Biochemist: The target is a copper-binding protein from Burkholderiales: MPTAAAAAAATEPARNSLPWAEAEVRRVDAAAGKISLKHGDIKNLDMPPMTMVFQLRDKALLGNLKAGDRVRFTADKVNGSYTVVDIQPLP
The starting design is an antibody Fv: VH: EVQLVESGGGLVQPGGSLRLSCAASGFDEDYDDYHWVRQAPGKGLEWVAGIWPDFDRTYYADSVKGRFTISADTSKNTAYLQMNSLRAEDTAVYYCAREGPDPGQPFAYWGQGTLVTVSS VL: DIQMTQSPSSLSASVGDRVTITCRASQFVDSVFLAWYQQKPGKAPKLLIYGASNLQSGVPSRFSGSGSGTDFTLTISSLQPEDFATYYCQQFHSYPLTFGQGTKVEIK

In silico complex, binder last:
Amino acid sequence: MPTAAAAAAATEPARNSLPWAEAEVRRVDAAAGKISLKHGDIKNLDMPPMTMVFQLRDKALLGNLKAGDRVRFTADKVNGSYTVVDIQPLP
Amino acid sequence: EVQLVESGGGLVQPGGSLRLSCAASGFDEDYDDYHWVRQAPGKGLEWVAGIWPDFDRTYYADSVKGRFTISADTSKNTAYLQMNSLRAEDTAVYYCAREGPDPGQPFAYWGQGTLVTVSS
Amino acid sequence: DIQMTQSPSSLSASVGDRVTITCRASQFVDSVFLAWYQQKPGKAPKLLIYGASNLQSGVPSRFSGSGSGTDFTLTISSLQPEDFATYYCQQFHSYPLTFGQGTKVEIK
Repeated sequence: MPTAAAAAAATEPARNSLPWAEAEVRRVDAAAGKISLKHGDIKNLDMPPMTMVFQLRDKALLGNLKAGDRVRFTADKVNGSYTVVDIQPLP
Repeated sequence: EVQLVESGGGLVQPGGSLRLSCAASGFDEDYDDYHWVRQAPGKGLEWVAGIWPDFDRTYYADSVKGRFTISADTSKNTAYLQMNSLRAEDTAVYYCAREGPDPGQPFAYWGQGTLVTVSS
Repeated sequence: DIQMTQSPSSLSASVGDRVTITCRASQFVDSVFLAWYQQKPGKAPKLLIYGASNLQSGVPSRFSGSGSGTDFTLTISSLQPEDFATYYCQQFHSYPLTFGQGTKVEIK
């Protein structure tokens, strides 16, 4: 399991860490680099709970995630798209 | 096959209380949310409250905050709206609504509504 | 809070007419959080369009949605008798969730 701070720093060295949100994975589209999440509040985006499709910043973030997994993730709006910056399974 | 059925509406005096129920059937376990949306006679739609049990989150419109409480019993697939200190302006048909099957679809499922009349 | 204002409040049009309904938000609404509903008398609302421009399953192709930012539009390209209804826009960008006041469409 990579450290979230190390991965975020390597990808976006000028940014501070984003707040974590919780979600359940609804669907994974590895080929398109997209993931559907039933998520709680995303504080930095003022985004309320809902089920949404996110782009993945890096397809490698998917690891072995599958539908039904509980996760924590960070997200931001990158080039107009809601994008998962980091994502990790919850125990 | 999916269905939302509201119940508990009726006639009540100002200052009174009512509890509405929304029974969900046919939905799989992926669905979590319940919302109440009301419509006063001859008027538009007003979102009233929402609950996301998996995230332990509730939300209220300012017009009802402090008077209404939304809750859910997930083992019974039922949400509730406890309405206290009712006022004439709370008179409306109350709909239960739920997000749709595809991401980004808000209220794709609706019940048929239950009428609440607040009158002396 | 985000206020949604529809225009016009009502209209009458003939079968075959192009009908345009506008929805203005009091502040920025990302188009992915904009929906349109149709409601016929005595019935619950029906989701028509989500994400500003995506048609819900089963909705005829004469309906379309567009817009971004604060200005959104619902268009019926050729009005049919079954389109007599009231139409609502809705934002779910932030709580409280809010609807426009509605636009009643009457067929001449």
How does it sit?

Structural biologist: The structures are computed and the outcomes inferred from them; nothing is measured. Numbering runs sequentially along each chain. Heavy-chain CDR-H1 and CDR-H2 meet target R26, K38, D41 and P49, while CDR-H3 lies along target T51 to V53. The light-chain loops cover target M47, M50, M52 and Y82 and reach K77.

Biochemist: Does heavy-chain P101→E improve binding to the target?

Structural biologist: No, it's predicted to be roughly neutral. Proline and glutamate at this CDR-H3 position both only graze target R26, and no salt bridge forms. The start remains the working design.

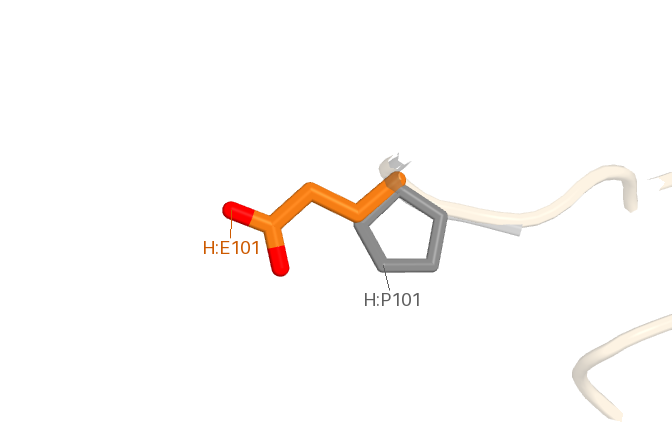
Heavy-chain P101→E, with the old side chain gray and the new one orange; target residues, blue in other close-ups, are too distant to appear. Dashes in these pictures mark polar contacts in a single prediction; the description keeps to bonds found in a majority of the models.

Biochemist: Briefly, what is the expected effect of light-chain V32→P?

Structural biologist: It's expected to enhance binding. Valine in CDR-L1 rests on target M52, whereas proline only brushes M52 and Y82. The contacts don't explain the gain, though proline may stiffen the loop. The edit joins the working design.

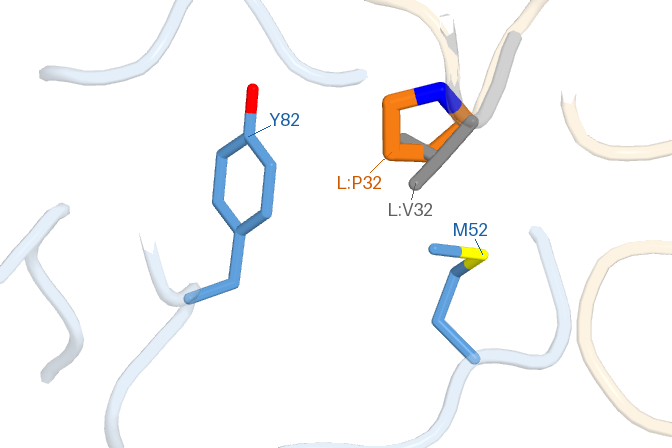
Light-chain V32→P beside target M52 and Y82.

Biochemist: Predict the outcome of heavy-chain R57→W on complex formation.

Structural biologist: It's predicted to be strongly disfavoured. Arginine in CDR-H2 forms a salt bridge with target D41. Tryptophan instead lies against target H39, G40 and P49, while heavy-chain W52 loses target K38 and M50. The new packing apparently can't repay a lost charge pair and a disturbed neighbour.

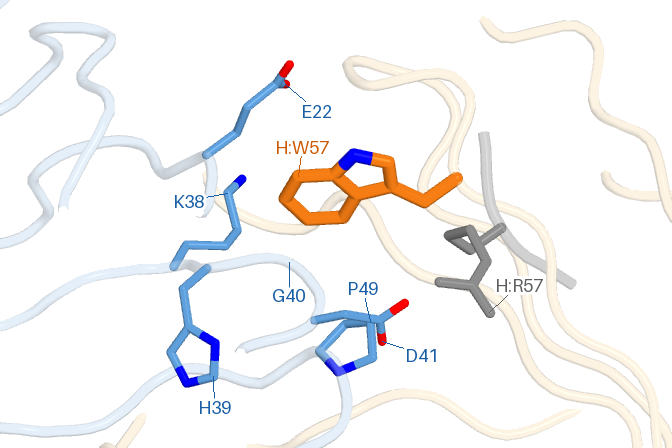
Heavy-chain R57→W among target K38, H39, G40, D41 and P49.

Biochemist: True or false: heavy-chain E99→I would boost affinity.

Structural biologist: False; predicted affinity drops sharply. This CDR-H3 glutamate pairs with target R26 and hydrogen-bonds to both the backbone and side chain of target T51. Isoleucine's hydrocarbon side chain can do neither and finds no lasting contact, which probably explains the drop.

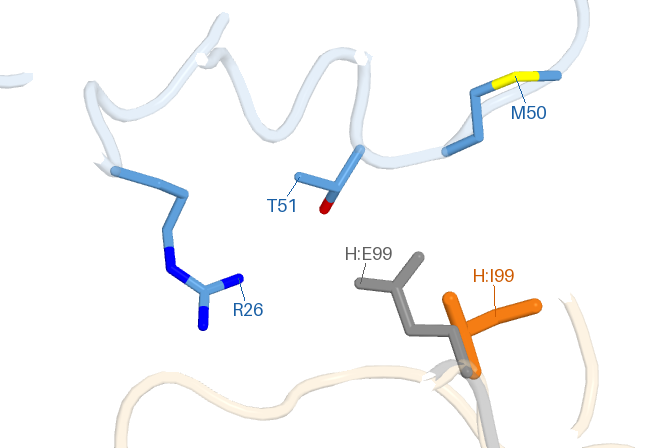
Heavy-chain E99→I with target R26, M50 and T51.

Biochemist: What happens to affinity when heavy-chain E29→Y is introduced?

Structural biologist: Predicted affinity rises. Glutamate in CDR-H1 has no stable partner, but tyrosine hydrogen-bonds to target E24 and lies against R26. A ring with a hydroxyl seems to suit this mixed-charge patch, even though heavy-chain D30 gives up its salt bridge to target R26. The edit is kept.

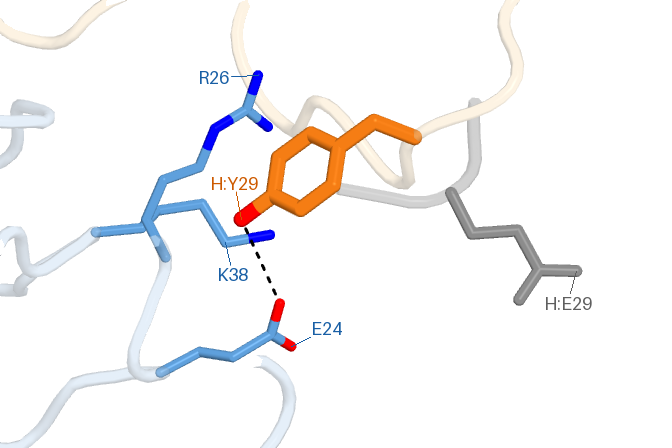
Heavy-chain E29→Y near target E24, R26 and K38.

Biochemist: True or false: light-chain F33→I strengthens binding.

Structural biologist: False; modelled binding gets much weaker. Phenylalanine in CDR-L1 spans target M47, M50, M52 and Y82, and isoleucine reaches only Y82. Methionines pack well against aromatic rings, so being hydrophobic is probably not enough here.

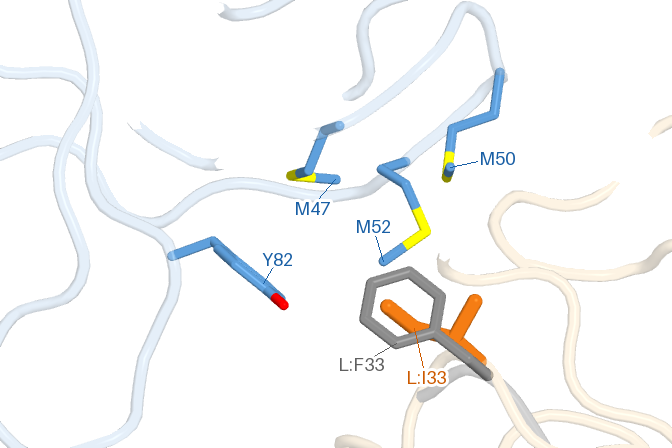
Light-chain F33→I with target M47, M50, M52 and Y82.

Biochemist: Does heavy-chain G104→R improve binding?

Structural biologist: No, it's predicted to make binding far worse. This CDR-H3 glycine hydrogen-bonds with target T51, backbone to backbone. The arginine design can't be placed reliably on the target, so its contacts are unknown. Such a close approach may leave no room for a large side chain.

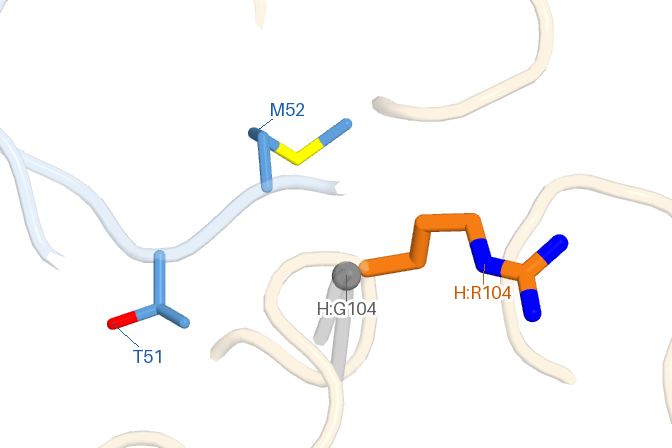
Heavy-chain G104→R, laid onto the earlier design's pose, with target T51 and M52.

Biochemist: In short, what should we expect from heavy-chain E99→N?

Structural biologist: It's expected to diminish binding. Asparagine is polar, yet it loses glutamate's hydrogen bonds to target T51 and holds nothing in their place. Taken with isoleucine, this suggests the position needs glutamate's reach, its charge, or both.

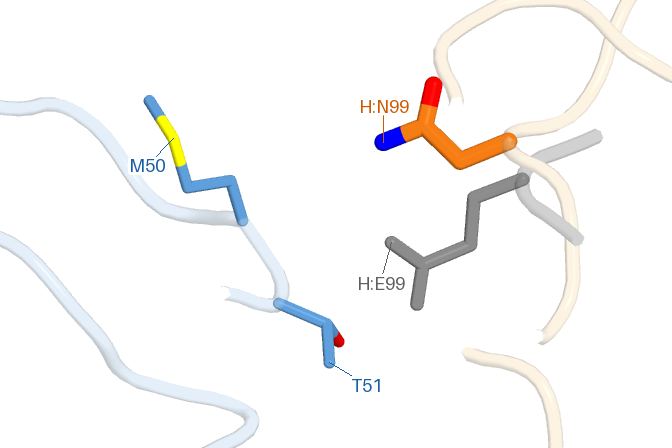
Heavy-chain E99→N beside target M50 and T51.

Biochemist: Predict how heavy-chain G100→D affects complex formation.

Structural biologist: The complex is predicted to be far less favoured. Neither residue keeps a target contact, so the effect looks indirect. Heavy-chain Y29 loses target E24 and R26, and heavy-chain P101 loses its backbone hydrogen bond to R26, although heavy-chain D30 regains its salt bridge. Glycine may permit a CDR-H3 shape that aspartate disturbs.

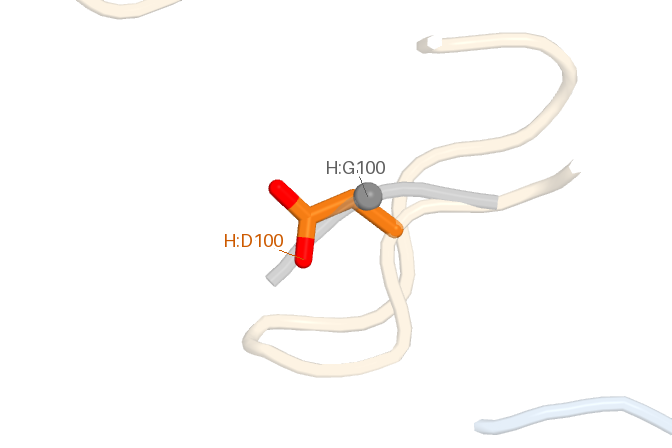
Heavy-chain G100→D, with no target residue near enough to draw.

Biochemist: True or false: heavy-chain Y31→D would raise affinity.

Structural biologist: False; computed affinity stays about level. In CDR-H1, tyrosine's hydrogen bond to target R26 becomes aspartate's salt bridge, while heavy-chain Y29 and P101 lose their hydrogen bonds. It looks like an even trade, and the working design keeps tyrosine.

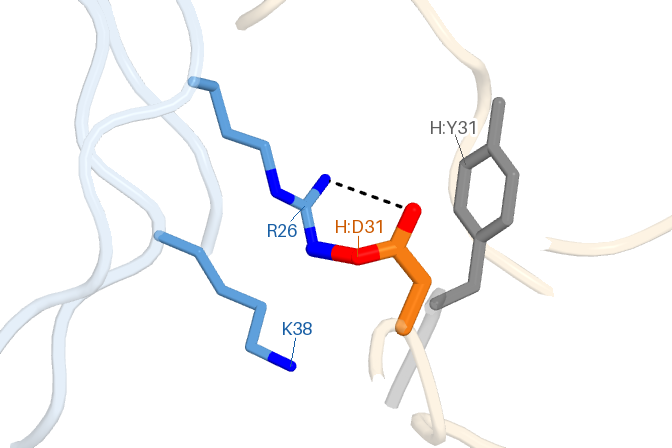
Heavy-chain Y31→D near target R26 and K38.

Biochemist: What happens to affinity with heavy-chain P101→D?

Structural biologist: Predicted affinity holds steady. Both residues hydrogen-bond to target R26 through a backbone contact, so the added charge seems to contribute little. Heavy-chain Y29 again loses its bond to target E24, suggesting that bond is dispensable. Proline stays.

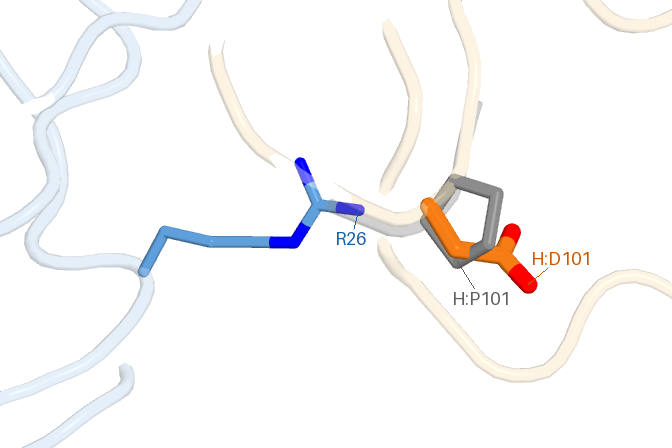
Heavy-chain P101→D beside target R26.

Biochemist: True or false: light-chain H93→R strengthens binding.

Structural biologist: True, predicted binding improves. Histidine in CDR-L3 only skims target P48 and Y82. Arginine hydrogen-bonds to the backbone of target L45 and D46 and rests against M47. Its length probably brings its donor groups to carbonyls that histidine can't reach. The working design takes this edit.

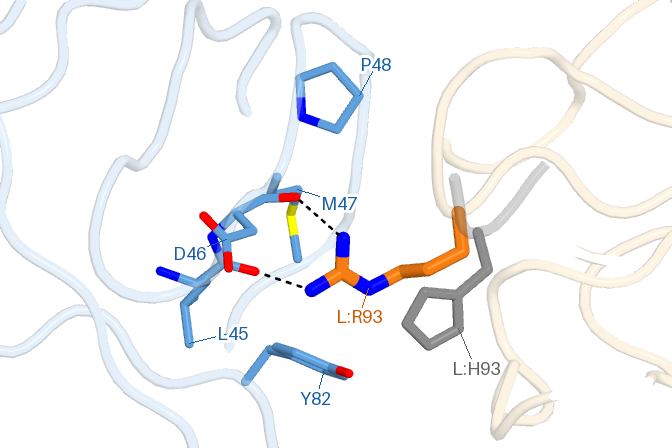
Light-chain H93→R with target L45, D46, M47, P48 and Y82.

Biochemist: Does heavy-chain W52→L improve binding?

Structural biologist: No, modelled binding gets worse. Tryptophan in CDR-H2 covers target K38, P49 and M50, while leucine retains only P49. Heavy-chain Y29 and E99 also lose contacts. The broad ring seems necessary to span this surface.

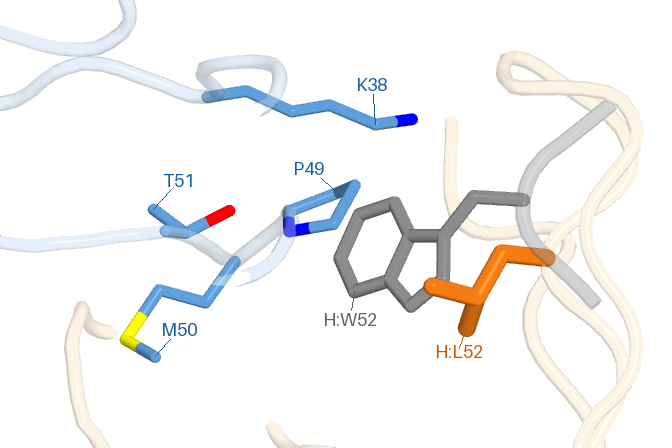
Heavy-chain W52→L with target K38, P49, M50 and T51.

Biochemist: What is the expected effect of heavy-chain P103→V?

Structural biologist: It's expected to weaken binding. Proline in CDR-H3 nestles against target S36, T51, M52 and V53; valine keeps just M52 and V53. The backbone bond from heavy-chain G104 to target T51 also disappears, so proline probably shapes the loop as well as filling space.

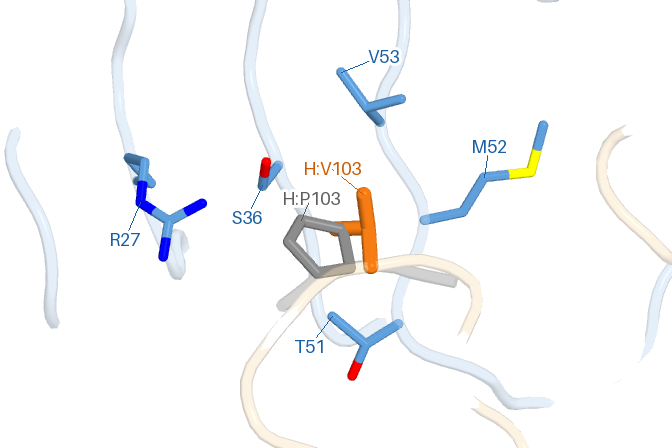
Heavy-chain P103→V among target S36, T51, M52 and V53.

Biochemist: Predict what light-chain D30→Y does to complex formation.

Structural biologist: It's predicted to be heavily disfavoured. Aspartate in CDR-L1 forms a salt bridge with target K77. Tyrosine instead hydrogen-bonds to the backbone of target G80 and leans on Y82, while heavy-chain Y29, Y31 and P103 lose contacts. As at heavy-chain R57, aromatic packing seems a poor substitute for a charge pair.

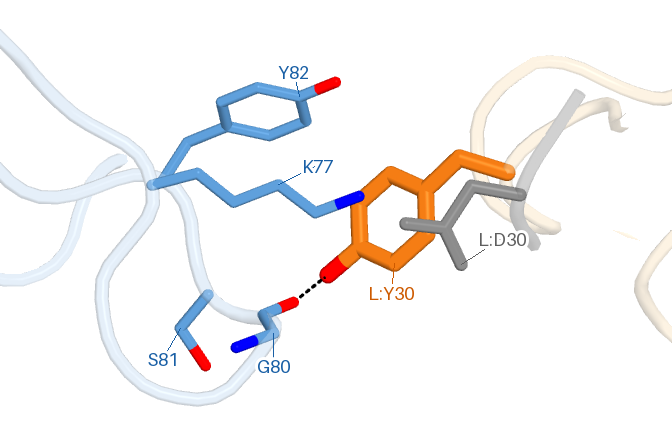
Light-chain D30→Y near target K77, G80, S81 and Y82.

Biochemist: True or false: heavy-chain P101→D would boost affinity now that light-chain R93 is present.

Structural biologist: False; predicted affinity stays about level. This time the backbone bond to target R26 is lost and aspartate merely grazes target R27, apparently at little cost. The working design is unchanged.

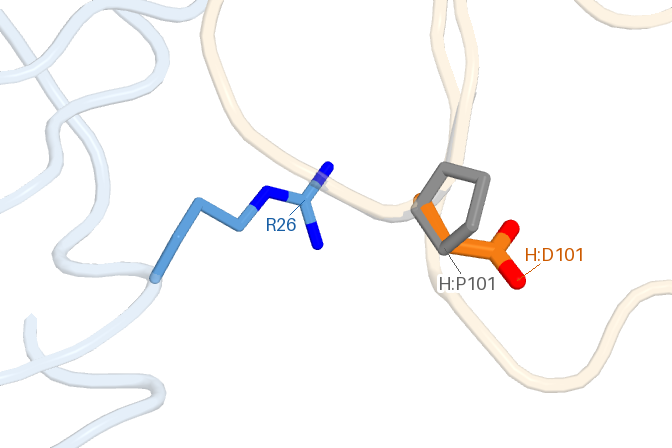
Heavy-chain P101→D with target R26.

Biochemist: Which design comes out best overall?

Structural biologist: The one carrying heavy-chain E29→Y + light-chain V32→P + light-chain H93→R. It's predicted to bind far better than the start, and its interface is modelled with confidence.
Its sequence is: VH: EVQLVESGGGLVQPGGSLRLSCAASGFDYDYDDYHWVRQAPGKGLEWVAGIWPDFDRTYYADSVKGRFTISADTSKNTAYLQMNSLRAEDTAVYYCAREGPDPGQPFAYWGQGTLVTVSS VL: DIQMTQSPSSLSASVGDRVTITCRASQFVDSPFLAWYQQKPGKAPKLLIYGASNLQSGVPSRFSGSGSGTDFTLTISSLQPEDFATYYCQQFRSYPLTFGQGTKVEIK

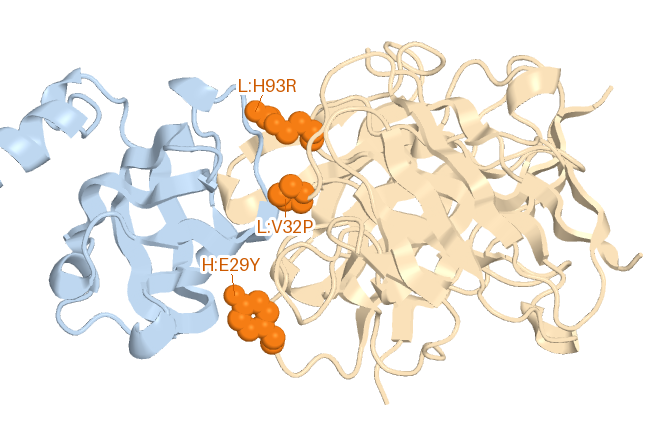
The whole final complex, with the target pale blue, the binder pale orange and the side chains that differ from the start as orange spheres.

Biochemist: So what does this target want from a binder?

Structural biologist: The predictions favour broad aromatic rings at light-chain 33, over the target's methionines, and heavy-chain 52, across target K38, P49 and M50. They favour charge pairs from heavy-chain R57 to target D41 and from light-chain D30 to target K77. Around target T51, they favour heavy-chain E99 for hydrogen bonding, P103 for packing and G104 for a close backbone approach, with G100 probably supporting the loop's shape.

The predicted gains come from heavy-chain Y29 against target R26, light-chain R93 reaching the backbone of target L45 and D46, and, for less clear reasons, light-chain P32. Heavy-chain 31 and 101 tolerate the acidic residues tried, without benefit. Avoid trading those charge pairs for aromatic bulk, shrinking the two broad rings, or replacing heavy-chain E99, G100, P103 or G104.